# Minibinder design against aminoglycoside-2''-adenylyltransferase

The target is aminoglycoside-2''-adenylyltransferase from Catellatospora chokoriensis.

Target sequence: MDWWLTGSAALAVRGVPIQPRDLDLVVSDAHALLVGELLLDGLVDPVAPANWFCAWWGRAVLGARVEWVGGVGPTADEPEPTDFGLVAASRLEWVEWREWELRVPPLSLQRQTSRRRGLEDRVGLIDEFSAGW

Starting binder sequence: MSAERRERARRELEELERRMDGASPEELDAYFERAVREVYERYFQIAHEHYGLSPEEAYARLREYARRRR

All structures and outcomes here are computed predictions, untested by experiment.

## Round 1

The starting binder, the first reference, receives p.Met20Arg, p.Arg42Pro and p.Arg70Glu, which are predicted to diminish binding sharply. No reliable complex emerges, so explanations are tentative. Proline may disrupt helix 2 where arginine hydrogen-bonded to the backbone of target Leu38, and binder Arg20 may repel target Arg21.

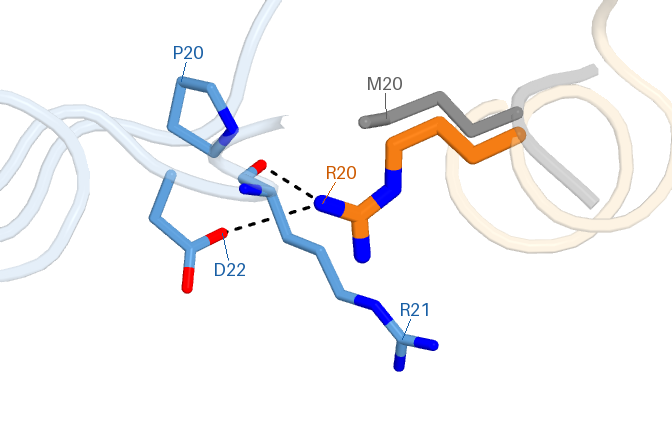
The change p.Met20Arg, old side chain gray and new orange, with target Pro20, Arg21 and Asp22 in blue. Dashes in these pictures mark polar contacts in a single prediction; the text goes by what most predictions agree on, which may be fewer bonds.

## Round 2

Together, p.Phe32Ala, p.Glu33Ile, p.Ala35Leu and p.Tyr59His are expected to hurt badly. Again the binder cannot be placed reliably. In the reference, its Phe32 nestles against target Ala9, Val13, Pro20, Leu23 and Trp97, a hydrophobic patch alanine probably cannot cover.

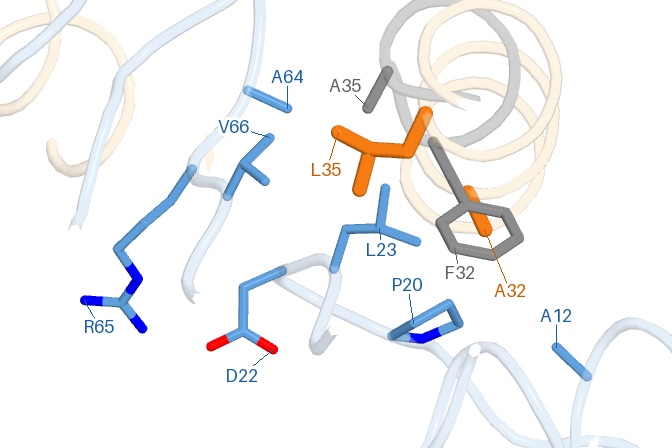
The changes p.Phe32Ala and p.Ala35Leu, with target Pro20, Leu23 and Ala64.

## Round 3

The changes p.Met1Gln, p.Arg6Tyr, p.Ala9Asn and p.Arg42Asn are predicted to boost binding and form the new reference. On binder helix 1, Tyr6 lies along target Leu43 to Pro46, where arginine reached only Pro46. The amide of binder Asn9 adds hydrogen bonds to the backbone of target Asp41 and Leu43. Either may secure this loop.

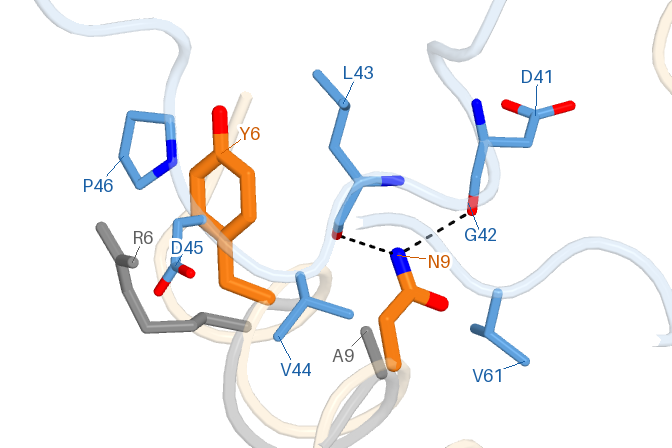
The changes p.Ala9Asn and p.Arg6Tyr, with target Asp41 to Pro46.

## Round 4

Combining p.Gln1Met, p.Ile46Trp and p.Leu62Ile is expected to help, and all three carry forward. The binder's restored Met1 regains target Leu40 and Leu43. On helix 2, Trp46 keeps target Leu38 and trades Glu37 for Leu34, plausibly a better hydrophobic match.

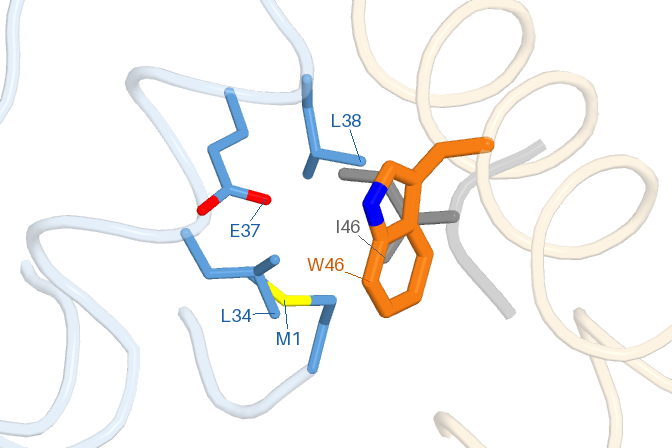
The change p.Ile46Trp, with target Leu34, Glu37 and Leu38.

## Round 5

With p.Arg5Tyr, p.Arg10Leu and p.Trp46His, predicted binding diminishes greatly. Binder Tyr5 replaces a salt bridge to target Asp41 with hydrogen bonds to the backbone, and binder Leu10 only grazes target Val44. Histidine keeps tryptophan's partners but offers less hydrophobic surface.

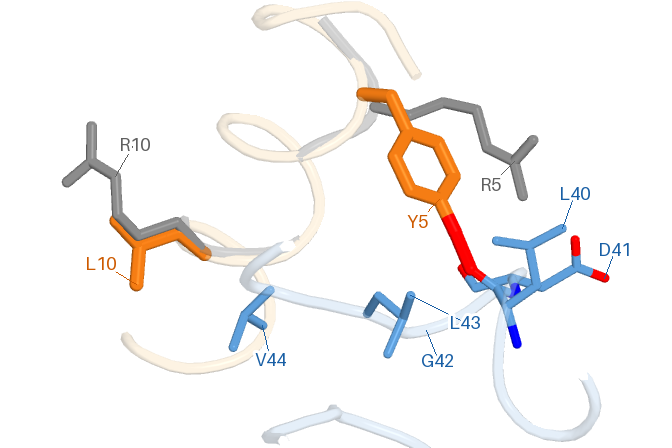
The changes p.Arg5Tyr and p.Arg10Leu, with target Leu40, Asp41 and Val44.

## Round 6

The pair p.Glu12Arg and p.Tyr31Arg is predicted to boost binding and joins the reference. Both old side chains hardly reached the target. Now binder Arg12 hydrogen-bonds to the target backbone at Asp41 and Val61, and binder Arg31 does so at Gly63. Long hydrogen-bond donors seem to suit these carbonyls.

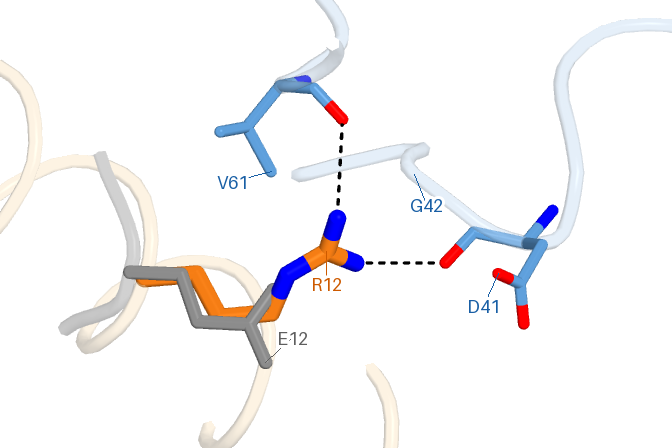
The change p.Glu12Arg, with target Asp41, Gly42 and Val61.

## Round 7

Introducing p.Met20His, p.Tyr59Arg and p.Tyr65Phe is expected to hurt. Binder His20 loses a backbone hydrogen bond with target Arg21, while position 59, on helix 3, switches its bond from target Glu101 to Glu99. Binder Phe65 keeps tyrosine's contacts, but Arg12 and Arg31 each lose a hydrogen bond.

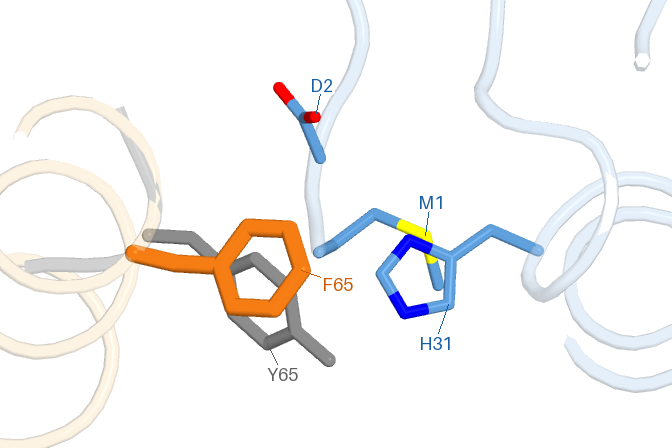
The change p.Tyr65Phe, with target Met1, Asp2 and His31.

## Round 8

Here p.Met20His and p.Tyr65Phe come with p.Glu33Gln, and are predicted to diminish binding. Neutral glutamine turns the salt bridge to target Arg98 into a hydrogen bond. The same bonds at binder positions 12, 20 and 31 disappear again.

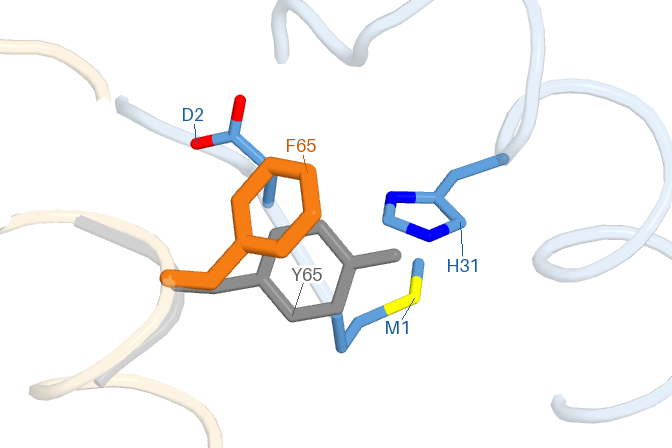
The change p.Tyr65Phe, beside target Met1, Asp2 and His31.

## Round 9

The set p.Tyr6Arg, p.Arg8Lys, p.Ala35Leu and p.Ala66Met is expected to hurt. The binder's larger Leu35 and Met66 touch more target residues, but Arg6 retains only target Pro46. Losing the ring may outweigh the extra packing, or the added bulk may fit poorly.

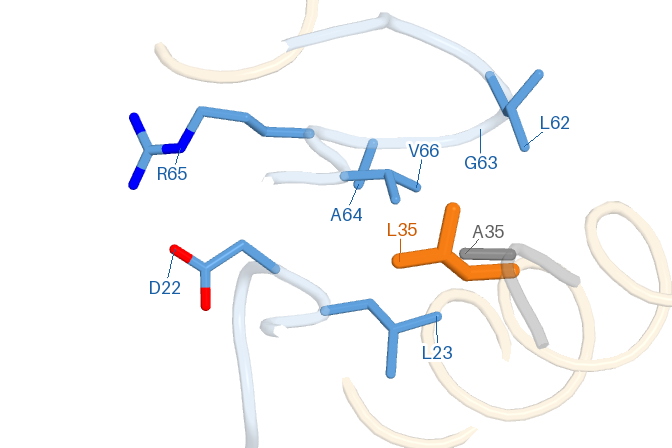
The change p.Ala35Leu, with target Asp22, Leu23, Leu62, Ala64 and Val66.

## Round 10

Predicted binding diminishes with p.Leu28Arg, p.Tyr40Met, p.Tyr43Glu and p.Tyr59Lys. Binder Arg28 brings positive charge near target Arg21, which may repel it. Without their rings, binder positions 40 and 43 lose target Leu102 and Leu38 respectively. Both hydrogen bonds to the backbone of target Glu101 also vanish.

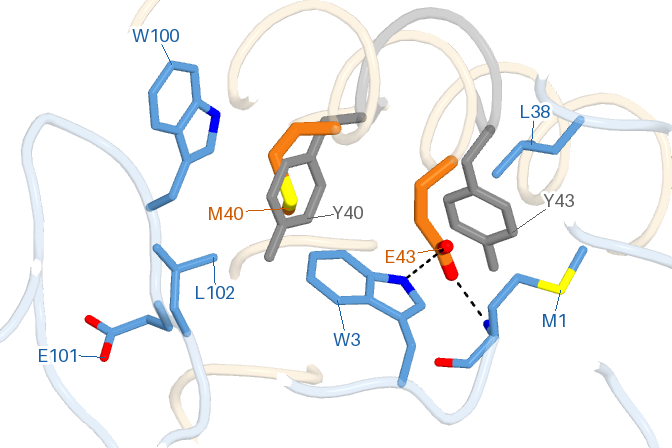
The changes p.Tyr40Met and p.Tyr43Glu, with target Met1, Trp3 and Trp100.

## Round 11

Applying p.Pro25Leu, p.Glu38Ser, p.Tyr43Asn and p.Arg63Phe is expected to hurt. The binder's small, polar Asn43 loses target Trp3 and Leu38. Serine appears too short to bond with the backbone of target Gly63, and phenylalanine cannot keep the salt bridge to target Glu101.

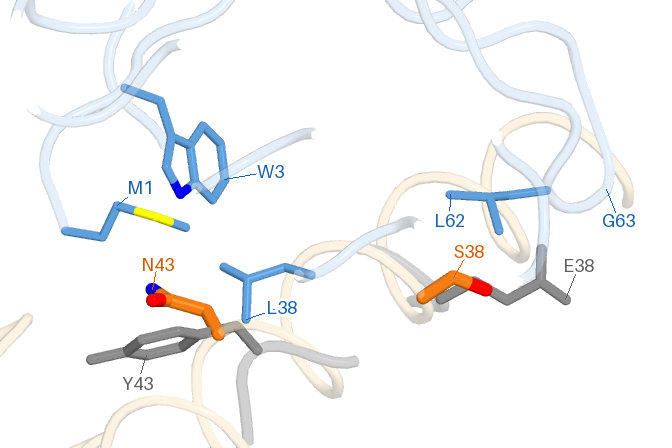
The changes p.Tyr43Asn and p.Glu38Ser, with target Trp3, Leu38 and Gly63.

## Round 12

The changes p.Tyr6Glu, p.Arg10Leu and p.Arg63Lys are predicted to diminish binding. Binder Glu6 touches only target Pro46, and leucine forfeits a salt bridge to target Asp45. Lysine preserves the bridge to target Glu101, so the helix 1 losses are the likelier cause.

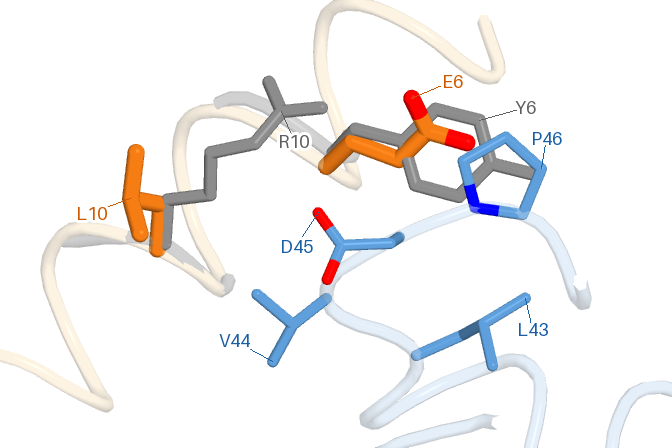
The changes p.Tyr6Glu and p.Arg10Leu, with target Leu43 to Pro46.

## Round 13

On their own, p.Met20His and p.Tyr59Arg are expected to hurt, so round 7's decline does not require its change at position 65. Although histidine hydrogen-bonds to target Arg21 here, binder Arg12 and Arg31 each lose a bond, as in every design containing His20.

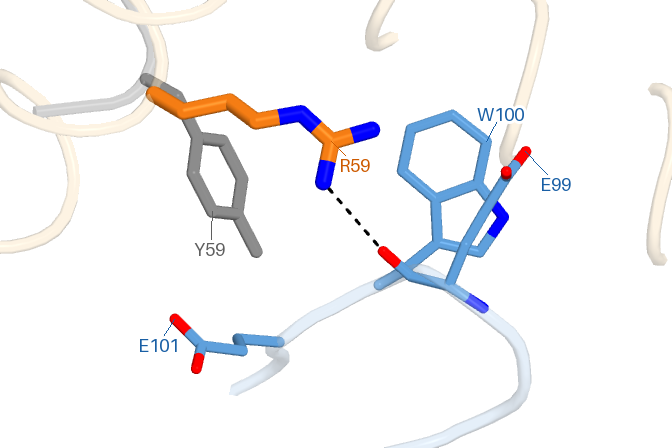
The change p.Tyr59Arg, with target Glu99, Trp100 and Glu101.

## Round 14

Together, p.Leu13Met, p.Tyr43Ile and p.Tyr59Phe are predicted to diminish binding severely. Binder Met13 adds target Ala60, but binder Ile43 loses target Met1 and Leu38. Phenylalanine drops the bond to target Glu101, suggesting that tyrosine's hydroxyl anchors position 59.

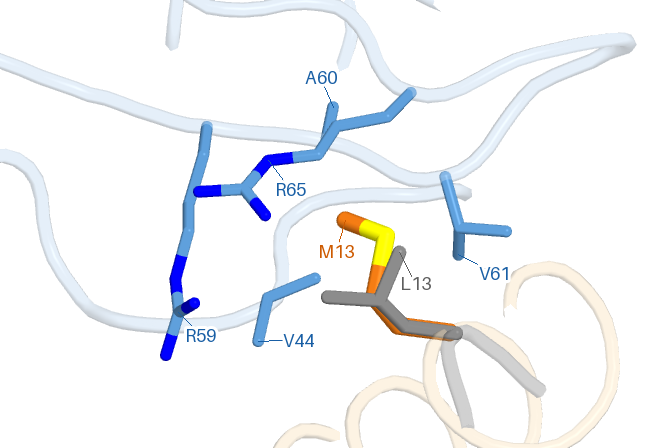
The change p.Leu13Met, with target Val44, Ala60, Val61 and Arg65.

## Round 15

With p.Asp21Lys, p.Arg63Lys and p.Tyr65Arg, predicted binding is essentially unchanged, and the reference stays. Binder Lys63 still pairs with target Glu101. The salt bridge to target Arg21 and most packing by binder position 65 disappear, so the contacts do not explain the even result.

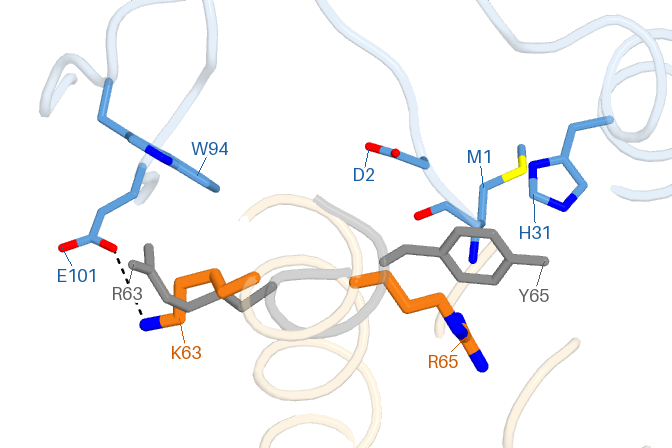
The changes p.Tyr65Arg and p.Arg63Lys, with target Met1, Asp2, His31 and Glu101.

## Round 16

The combination p.Met1Glu, p.Met20Tyr, p.Tyr40Asn and p.Tyr65Ser is expected to hurt. Binder positions 1 and 65 disengage, and position 20 loses its backbone hydrogen bond. Binder Asn40 still meets target Trp3 and Trp100 but seems too short for Glu101 and Leu102.

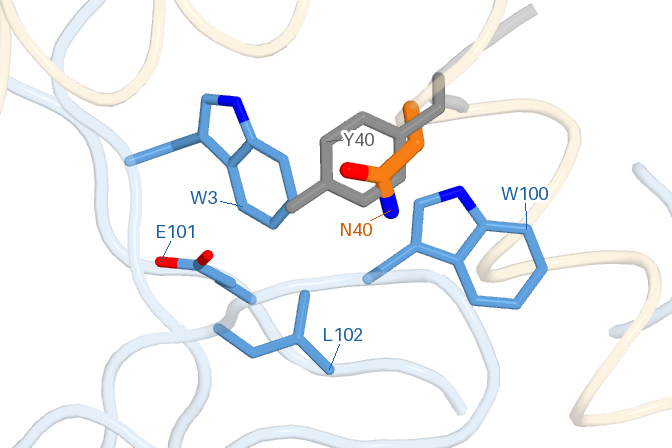
The change p.Tyr40Asn, with target Trp3, Trp100, Glu101 and Leu102.

## Round 17

After p.Tyr6Arg, p.Arg12Glu, p.Leu28Arg and p.Tyr43Ile, predicted binding diminishes steeply. Binder position 6 retreats to target Pro46, glutamate cannot donate arginine's hydrogen bonds, and binder Ile43 loses target Leu38. Loosening helices 1 and 2 together may explain the size of the drop.

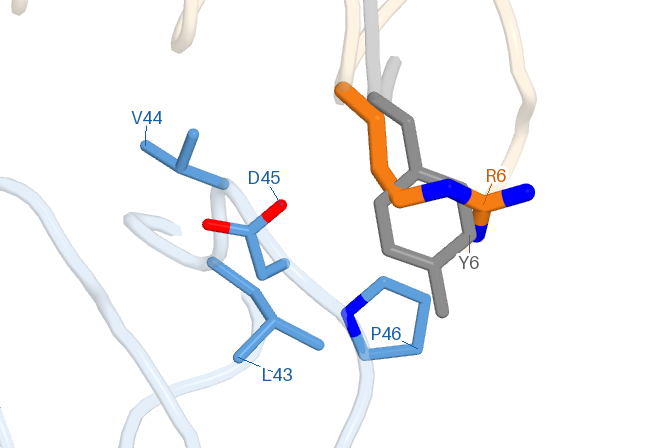
The change p.Tyr6Arg, with target Leu43 to Pro46.

## Round 18

Two reversions, p.Tyr6Arg and p.Ile62Leu, are expected to hurt. Leucine packs more closely against target Met1 and Trp3, whereas arginine gives up target Leu43, Val44 and Asp45. Binder Arg12 also loses its bond to target Asp41. The missing tyrosine is the probable cause.

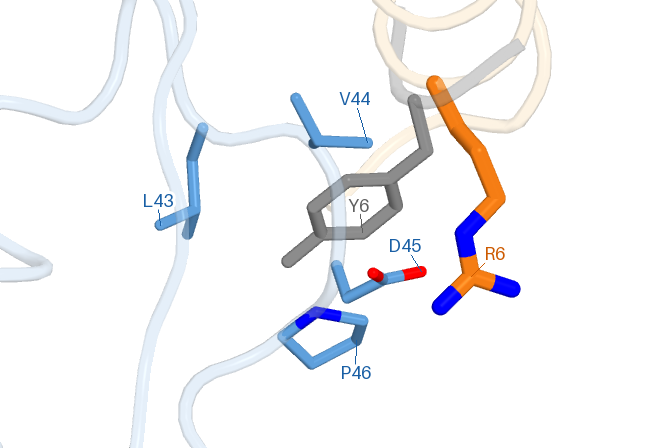
The change p.Tyr6Arg, beside target Leu43, Val44, Asp45 and Pro46.

## Round 19

The changes p.Tyr6Leu, p.Arg12Asn and p.Tyr43Leu are predicted to diminish binding greatly. Binder Leu6 keeps only target Pro46, and binder Leu43 only target Leu38, suggesting that hydrophobicity alone cannot replace the rings. The shorter asparagine makes neither of arginine's hydrogen bonds.

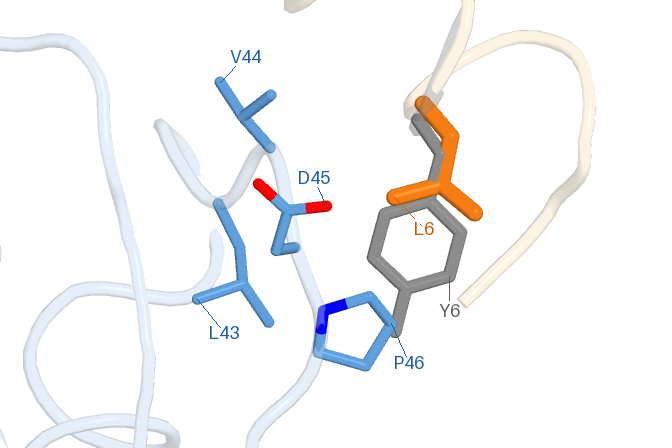
The change p.Tyr6Leu, with target Leu43 to Pro46.

## The final design

The best design is the round 6 reference, predicted to bind far better than the start, with a confidently modelled interface. It carries p.Arg6Tyr, p.Ala9Asn, p.Glu12Arg, p.Tyr31Arg, p.Arg42Asn, p.Ile46Trp and p.Leu62Ile.

Final sequence: MSAERYERNRRRLEELERRMDGASPEELDARFERAVREVYENYFQWAHEHYGLSPEEAYARIREYARRRR

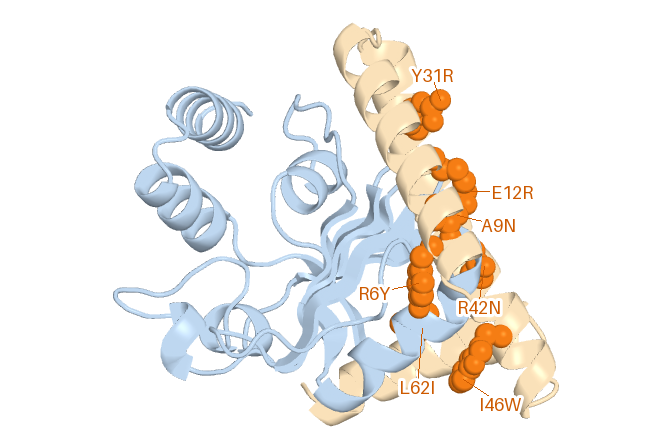
The final complex, target pale blue and binder pale orange, with side chains that differ from the start as orange spheres.

## What the predictions favor

Every round combines changes, so individual preferences are inferred. On binder helix 1, the predictions favor an aromatic Tyr6, hydrogen-bond donors Asn9 and Arg12, and a positive Arg10, all facing target Asp41 to Pro46. Every tested replacement of binder Met20, beside target Arg21, accompanies weaker predicted binding.

On binder helix 2, they favor large aromatics at 32, 40, 43 and 46, covering a hydrophobic target surface that includes Trp3, Leu23, Leu38, Trp97 and Trp100. Binder Arg31 and helix 3's Tyr59 add hydrogen bonds to the target backbone. Binder positions 21 and 65 look more tolerant, and 63 appears to accept either arginine or lysine.

The predictions argue against aliphatic, charged or small polar replacements for binder Tyr6, Tyr40 and Tyr43, against arginine at 20 or 28 near target Arg21, and against proline in the middle of helix 2.